# Designing a minibinder against a DUF86 domain-containing protein

The binder covers a largely helical surface on a DUF86 domain-containing protein from the Patescibacteria group. Glycines and hydrophobic side chains lie at its center, with charged and polar residues around them and a loop along one edge. The binder is a 64-residue minibinder that meets this surface mainly through its first two helices.

Target sequence: MTAAKYTLATHLNHLRQFTKKQKEYQKKVSQKTFLTDEMAQDALLKSLERVLESVITISNMIIAEEDFKKPETKQNAFEILASEKVITKILSKKLEGVAGFRNILIHDYIDLNLKLAYRNAVKSMPVFDEFSKQIARHIKKS

Starting binder: SEEESMSELDREMRETLRQAAKLAKKIGPKPAKEYLKFVGMILGASDEQIEEALAELERLIAQQ

Predicted complex (target, then binder):
Amino acid sequence: MTAAKYTLATHLNHLRQFTKKQKEYQKKVSQKTFLTDEMAQDALLKSLERVLESVITISNMIIAEEDFKKPETKQNAFEILASEKVITKILSKKLEGVAGFRNILIHDYIDLNLKLAYRNAVKSMPVFDEFSKQIARHIKKS
Amino acid sequence: SEEESMSELDREMRETLRQAAKLAKKIGPKPAKEYLKFVGMILGASDEQIEEALAELERLIAQQ
């Protein structure tokens, strides 16, 4: 296993740990509790931010390590990964906008609709699980 | 029911649009559009519903 492949595998393990922790928080923190408990809000939303950041970081690492960048392209990272068949086009489309979601959590989560944010956290986990699965296949093949 | 699920999606998409419009004022239109696309996808909105929401967001931004 090359040093780059080992480093990527480490980041994938971190993503899986962050996703697992987020799901544990979702089990411990009901929507009702989340809407009224600022500590639960901070814990769950910060955990979600770590998942989003890890997805973006892994994507950029693969693009850089594989030298996938094309001069003058305006494709986002997930479109690049899909065009290079690292992830499926369907998954790339579902991940479109992940950076915008992360930006809301960093800069403006105080004005979030908390009921919607909780539902988004729950509904997004399958997308990140599928990303982890497809990245694991990429690491095996490369 | 399916009718209740579609009504809930419509309510959540309208709320997402409202939040995206507020976000556009604070950190710009691009992150707001990305947010709207992502949330629409995970809520199960169709491509047409997402494009309609993006068009409405553009109109709201232009009014600012």

Every structure and outcome here is computed, and none has been measured. Each design adds a mutation to the incumbent, the best design so far, and is compared with it. Mutations are always in the binder.

## Design 1

What does Glu12Ile do in helix 1? It is computed to be neutral, so the starting design remains the incumbent. Isoleucine still rests against the target's Arg119 but cannot keep glutamate's salt bridge, and the binder's Arg11 now sits near that like charge. This salt bridge appears dispensable.

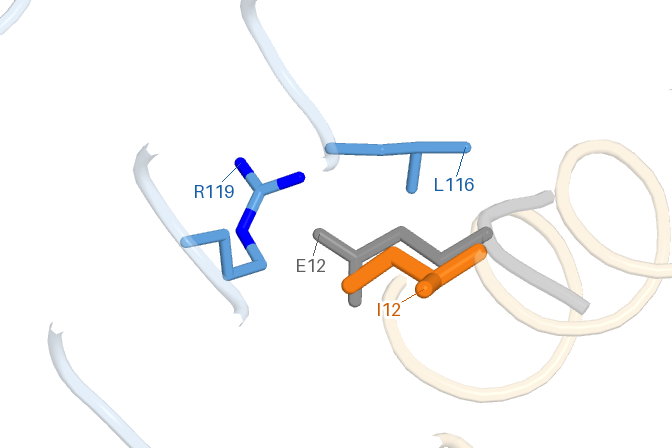
Glu12Ile near the target's Leu116 and Arg119, with the old side chain gray, the new one orange and target residues blue. Each close-up shows one of several predicted models, with close polar atoms joined by dashes; the description keeps to bonds found in a majority of the models.

## Design 2

How does Lys37Glu fare in helix 2? It is computed to be strongly unfavorable and is dropped. Lysine lay against the target's Glu96 in a salt bridge, whereas the mutant cannot be placed reliably on the target. Repulsion between the two acids is a plausible cause.

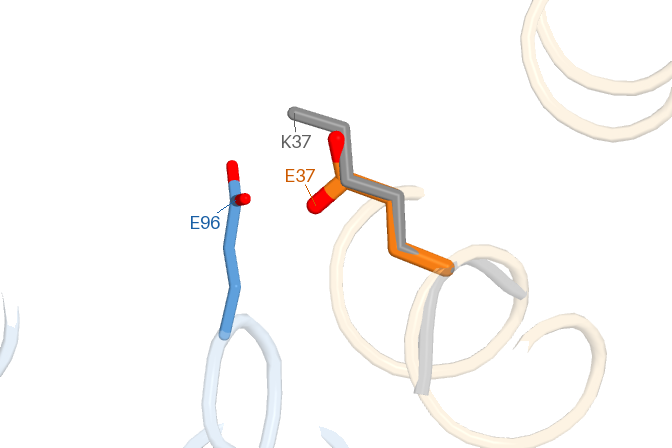
Lys37Glu laid onto the earlier design's pose, beside the target's Glu96.

## Design 3

What follows from Phe38Ile in helix 2? The mutation is computed to be highly unfavorable, and phenylalanine stays. Its ring nestled among the target's Gly97, Val98, Phe101, Ser124 and Phe128. With isoleucine, the binder's position becomes uncertain. A shorter, branched side chain probably cannot fill the space that suits a flat ring.

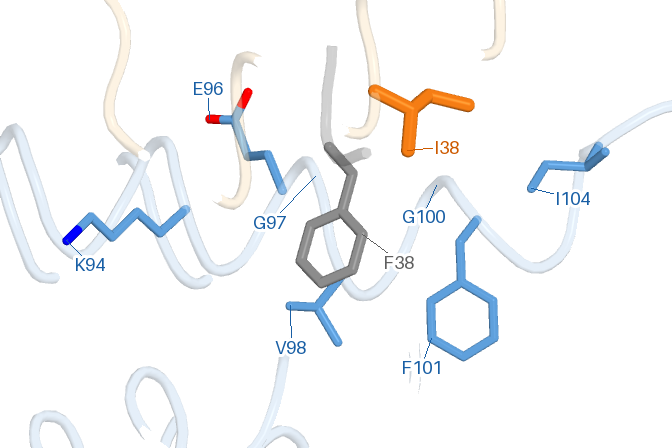
Phe38Ile with target residues including Gly97, Val98 and Phe101.

## Design 4

What is the effect of Pro31Val in helix 2? It is computed to make little difference and is not kept. Proline only grazed the target's Gly100 and Asn103, while valine settles against Gly100 and Ile104. Elsewhere, the binder's Ile27 leaves Asn103 and its Met41 leaves Lys93, which may cancel the added packing.

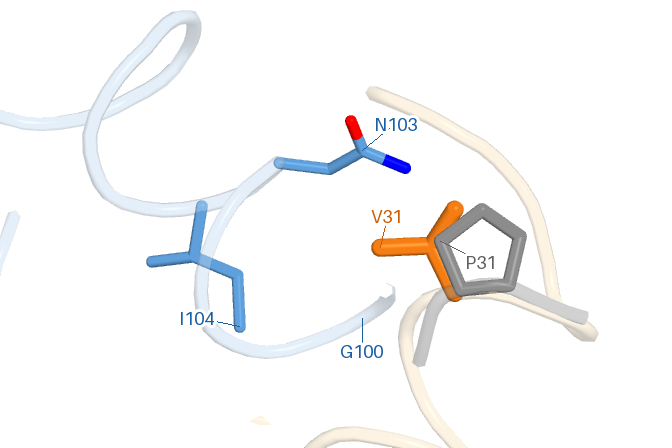
Pro31Val near the target's Gly100, Asn103 and Ile104.

## Design 5

Where does Asp47Glu, in helix 3, leave the binder? The computed result is a tie, so aspartate remains. Both acids form a salt bridge with the target's Lys93, whose flexible side chain can presumably accommodate either length.

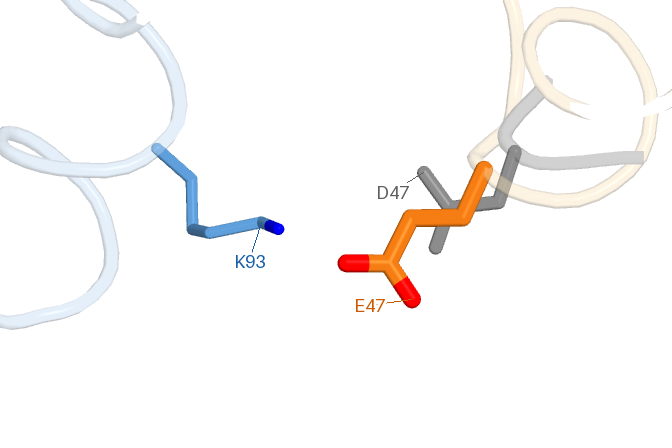
Asp47Glu beside the target's Lys93.

## Design 6

How does Tyr35Phe compare in helix 2? It is computed to be about even, and the incumbent holds. Either ring leans on the target's Phe101 and Ile104. Although the binder's Ile27 and Phe38 shed some contacts, the hydroxyl seems to add little in this design.

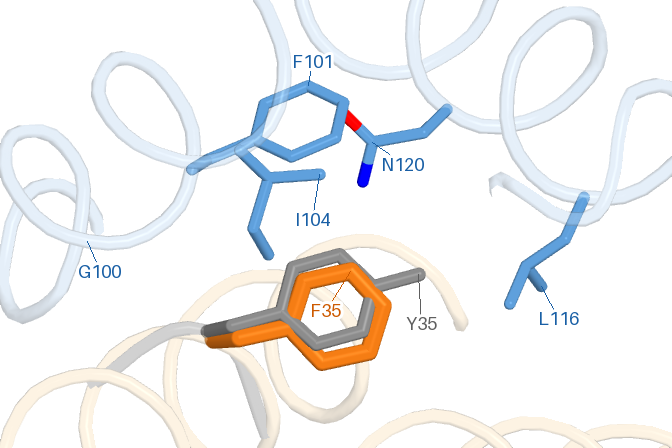
Tyr35Phe with target residues including Phe101, Ile104 and Asn120.

## Design 7

What happens with Lys37Tyr? This mutation is computed to be unfavorable and is discarded. Tyrosine cannot reproduce lysine's salt bridge to the target's Glu96, and no dependable placement emerges. Together with the larger setback from glutamate, this suggests that removing the positive charge hurts and reversing it hurts more.

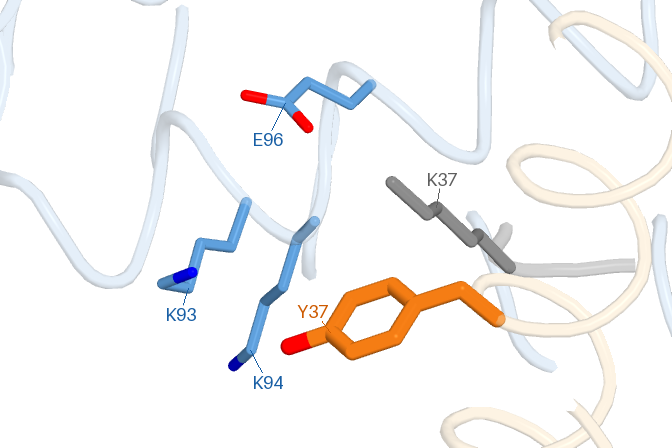
Lys37Tyr near the target's Lys93, Lys94 and Glu96.

## Design 8

How does Pro31Glu turn out? It is computed to be favorable, and this design becomes the incumbent. Like proline, glutamate only brushes the target's Gly100 and Asn103, while the binder's Glu15 and Ile27 lose contacts. The interface therefore does not explain the gain. Removing proline is unlikely to be the whole reason, since valine brought no benefit.

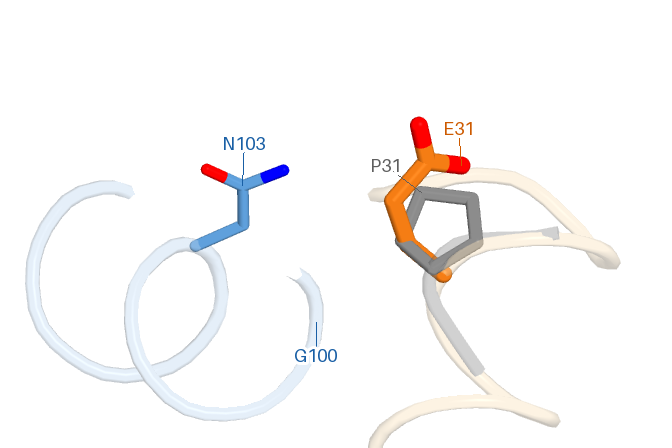
Pro31Glu near the target's Gly100 and Asn103.

## Design 9

What comes of Glu34Asp in helix 2? The shorter acid is computed to be unfavorable, so glutamate stays. Aspartate keeps contact with the target's Gly97 but loses the hydrogen bond to the Gly100 backbone, and the binder's Phe38 separates from Ser124. Shorter reach may be responsible, or aspartate's poorer fit in helices.

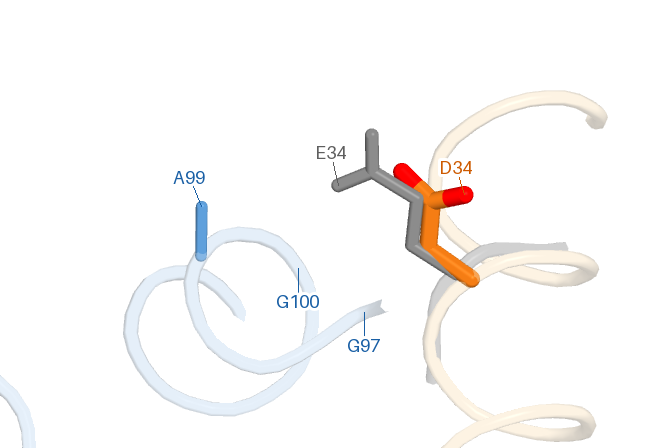
Glu34Asp beside the target's Gly97, Ala99 and Gly100.

## Design 10

What does Thr16Trp do in helix 1? Computed to be very unfavorable, it is set aside. Threonine made only glancing contact with the target's Leu116, and the tryptophan mutant has no well-defined position on the target. There is probably too little room for so large a ring.

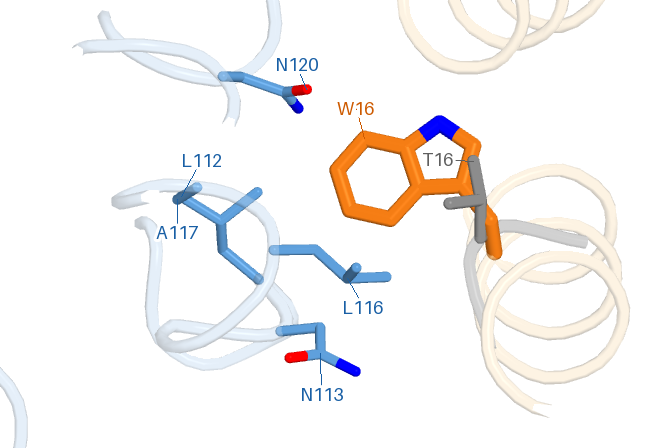
Thr16Trp with target residues including Leu112, Leu116 and Asn120.

## Design 11

How does Glu8His fare in helix 1? It is computed to be neutral and is not adopted. The salt bridge to the target's Arg119 disappears, and histidine finds no lasting partner. As at position 12, one acid facing this arginine seems expendable, though removing both is untested.

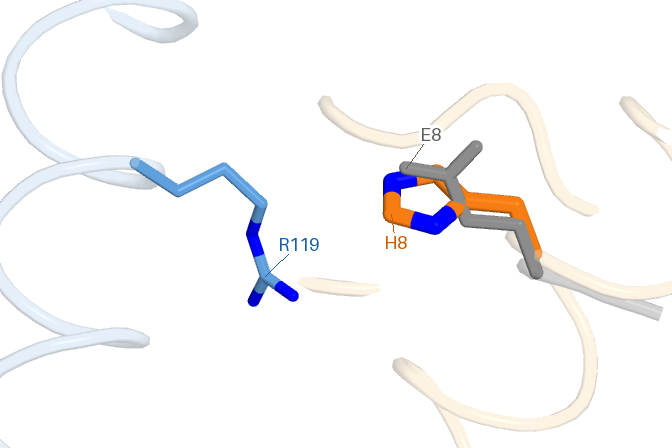
Glu8His near the target's Arg119.

## Design 12

What is the result of Glu34Leu? The computed outcome is essentially unchanged, and the incumbent stands. Leucine stays against the target's Gly97 without hydrogen bonding to Gly100, while the binder's Glu31 gains a hydrogen bond to Asn103. Loss of the Gly100 bond alone thus cannot explain aspartate's result. Glutamate and leucine both favor helices and offer more nonpolar surface, which may matter more.

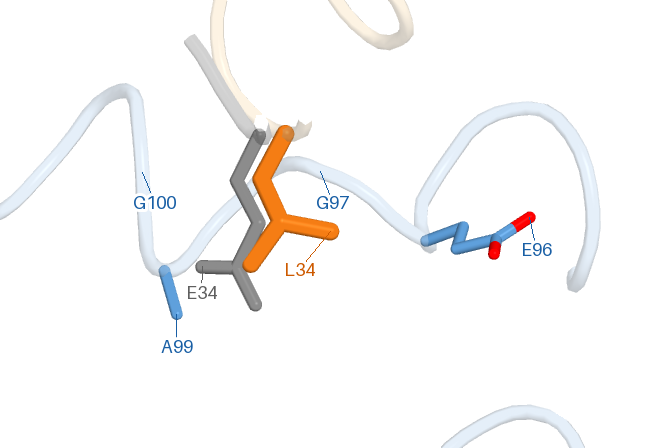
Glu34Leu with target residues including Gly97 and Gly100.

## Design 13

How does Leu23Gln compare in helix 1? It is computed to be favorable and joins Pro31Glu in a new incumbent. Glutamine keeps leucine's contacts with the target's Ile104 and Asp108, and its amide may better suit this partly charged edge. Other changes could also contribute: the binder's Glu15 gains a salt bridge to Arg119, its Tyr35 hydrogen bonds to Asn120, and its Phe38 reaches Lys94.

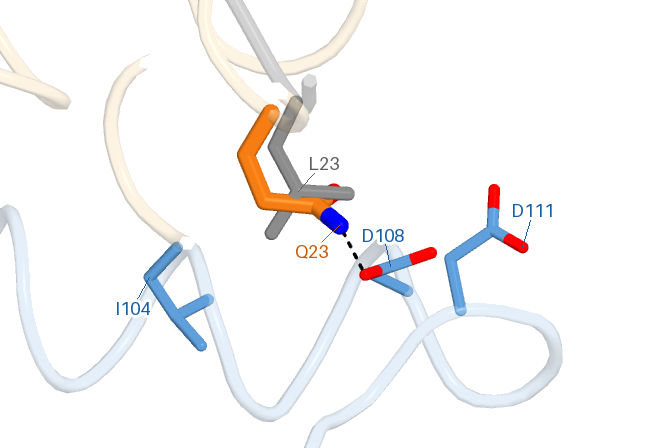
Leu23Gln near the target's Ile104, Asp108 and Asp111.

## Design 14

What follows from Ile42Met in helix 2? This swap is computed to be unfavorable and is not retained. Isoleucine sat against the target's Asn120, Lys123 and Ser124. The longer methionine keeps Lys123 and Ser124 and reaches Val127, but gives up Asn120, possibly a poor trade.

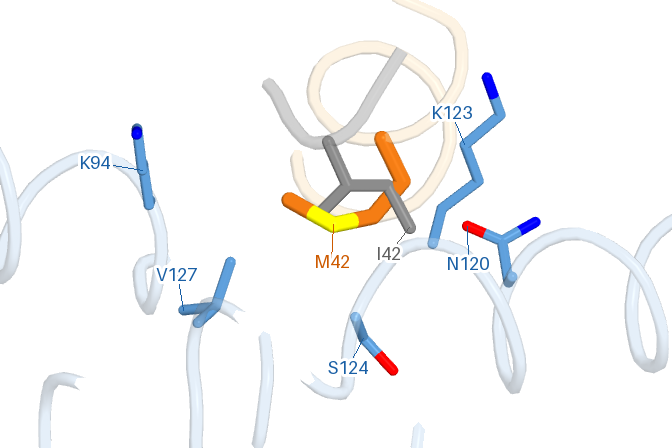
Ile42Met with target residues including Asn120, Lys123, Ser124 and Val127.

## Design 15

What happens with Val39Glu in helix 2? It is computed to be strongly unfavorable, so valine remains. Valine only skimmed the target's Asn120, whereas glutamate presses against it and forms a hydrogen bond. Yet the contacts that the binder's Glu15, Tyr35 and Phe38 gained in design 13 all vanish. A larger, charged group beside the hydrophobic center may cost more than its hydrogen bond returns.

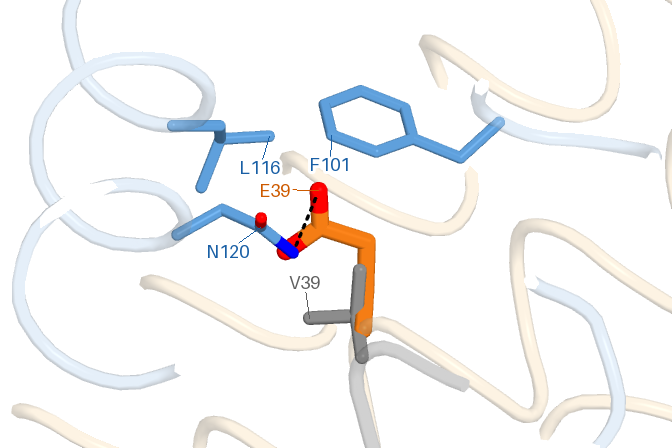
Val39Glu near the target's Phe101, Leu116 and Asn120.

## Design 16

How does Gln19Glu turn out in helix 1? The mutation is computed to be favorable and is carried forward with Pro31Glu and Leu23Gln. Contact with the target's Asn113 and Leu116 persists, but the hydrogen bond moves from the backbone of Asp111 to that of Asn113. The binder's Lys22 takes over at the Asp111 backbone, while its Gln23 and Lys26 leave Asp108. A carboxylate is a good acceptor for a backbone NH, so this arrangement may fit the loop better.

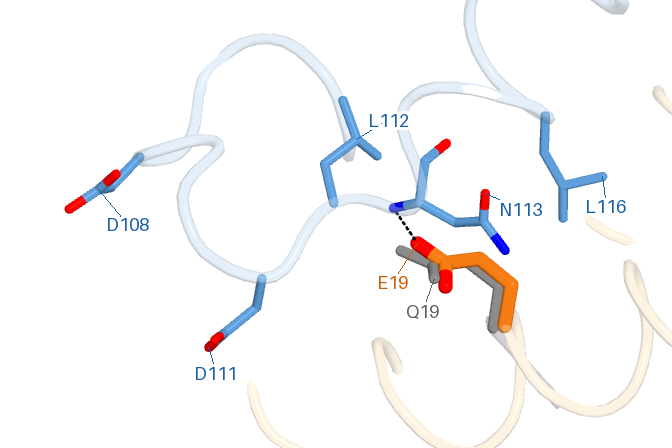
Gln19Glu with target residues including Asp111, Asn113 and Leu116.

## Design 17

What is the effect of Ile27Val in helix 1? It is computed to be neither a gain nor a loss, and isoleucine stays. Valine preserves contact with the target's Ile104 and adds His107. Either branched hydrophobic side chain appears adequate.

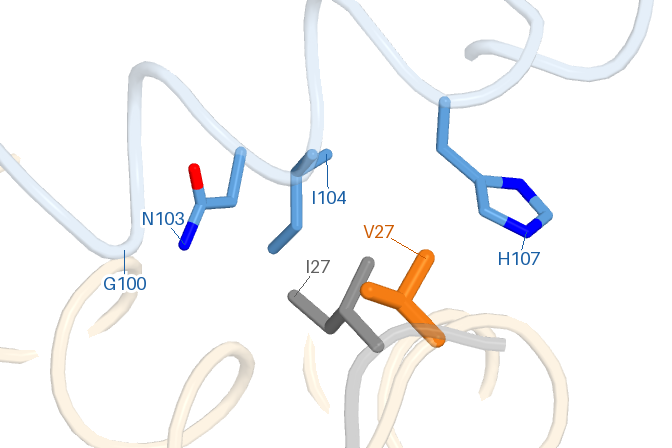
Ile27Val with target residues including Ile104 and His107.

## Design 18

How does Ile42Met fare on the present incumbent? Here it is computed to be neutral and is not kept. Methionine again reaches the target's Val127, but now holds Asn120 as well as Lys123 and Ser124. Keeping Asn120 may explain the difference from design 14, although other contacts shift too. A mutation's effect can depend on the rest of the sequence.

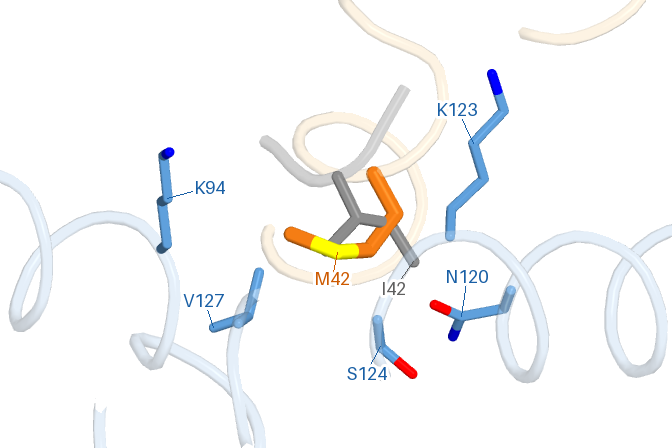
Ile42Met with target residues including Asn120, Ser124 and Val127.

## What this target wants from a binder

Design 16, carrying Gln19Glu/Leu23Gln/Pro31Glu, is the best overall. It is computed to be far more favorable than the starting design, and its interface is predicted with confidence.

Final binder: SEEESMSELDREMRETLREAAKQAKKIGPKEAKEYLKFVGMILGASDEQIEEALAELERLIAQQ

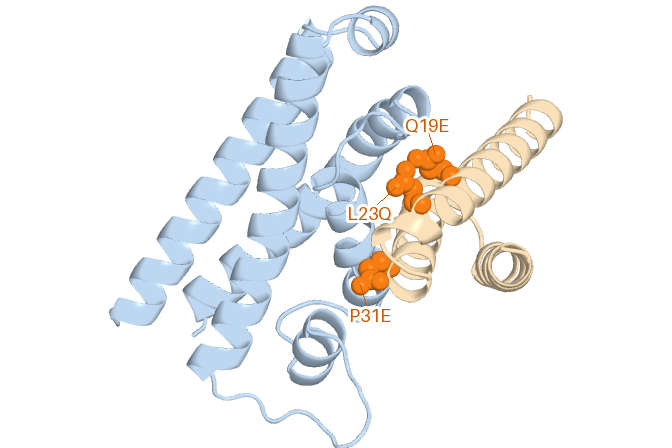
The final complex, with the target pale blue, the binder pale orange and the side chains that differ from the start as orange spheres.

The predictions favor an interface centered on the binder's helix 2. Phe38 fills the site around the target's Gly97, Val98 and Phe101, and Lys37 supplies a positive charge opposite Glu96. Around these, they favor an aromatic ring at 35 against Phe101 and Ile104, a small nonpolar valine at 39, and isoleucine at 42, where methionine at best ties.

At the margins, the predictions favor polar residues: Glu19 at the backbone of the target's loop, Gln23 by its Ile104, and Glu31 by its Asn103, though the reason for that last preference is unclear. They tolerate isoleucine or valine at 27, glutamate or leucine at 34, either acid at 47, and the loss of either Glu8 or Glu12.

The changes they disfavor are tryptophan at binder position 16, aspartate at 34, glutamate or tyrosine at 37, isoleucine at 38 and glutamate at 39. Overall, the predictions favor preserving the central fit and the charge pair with the target's Glu96 while adjusting the polar rim.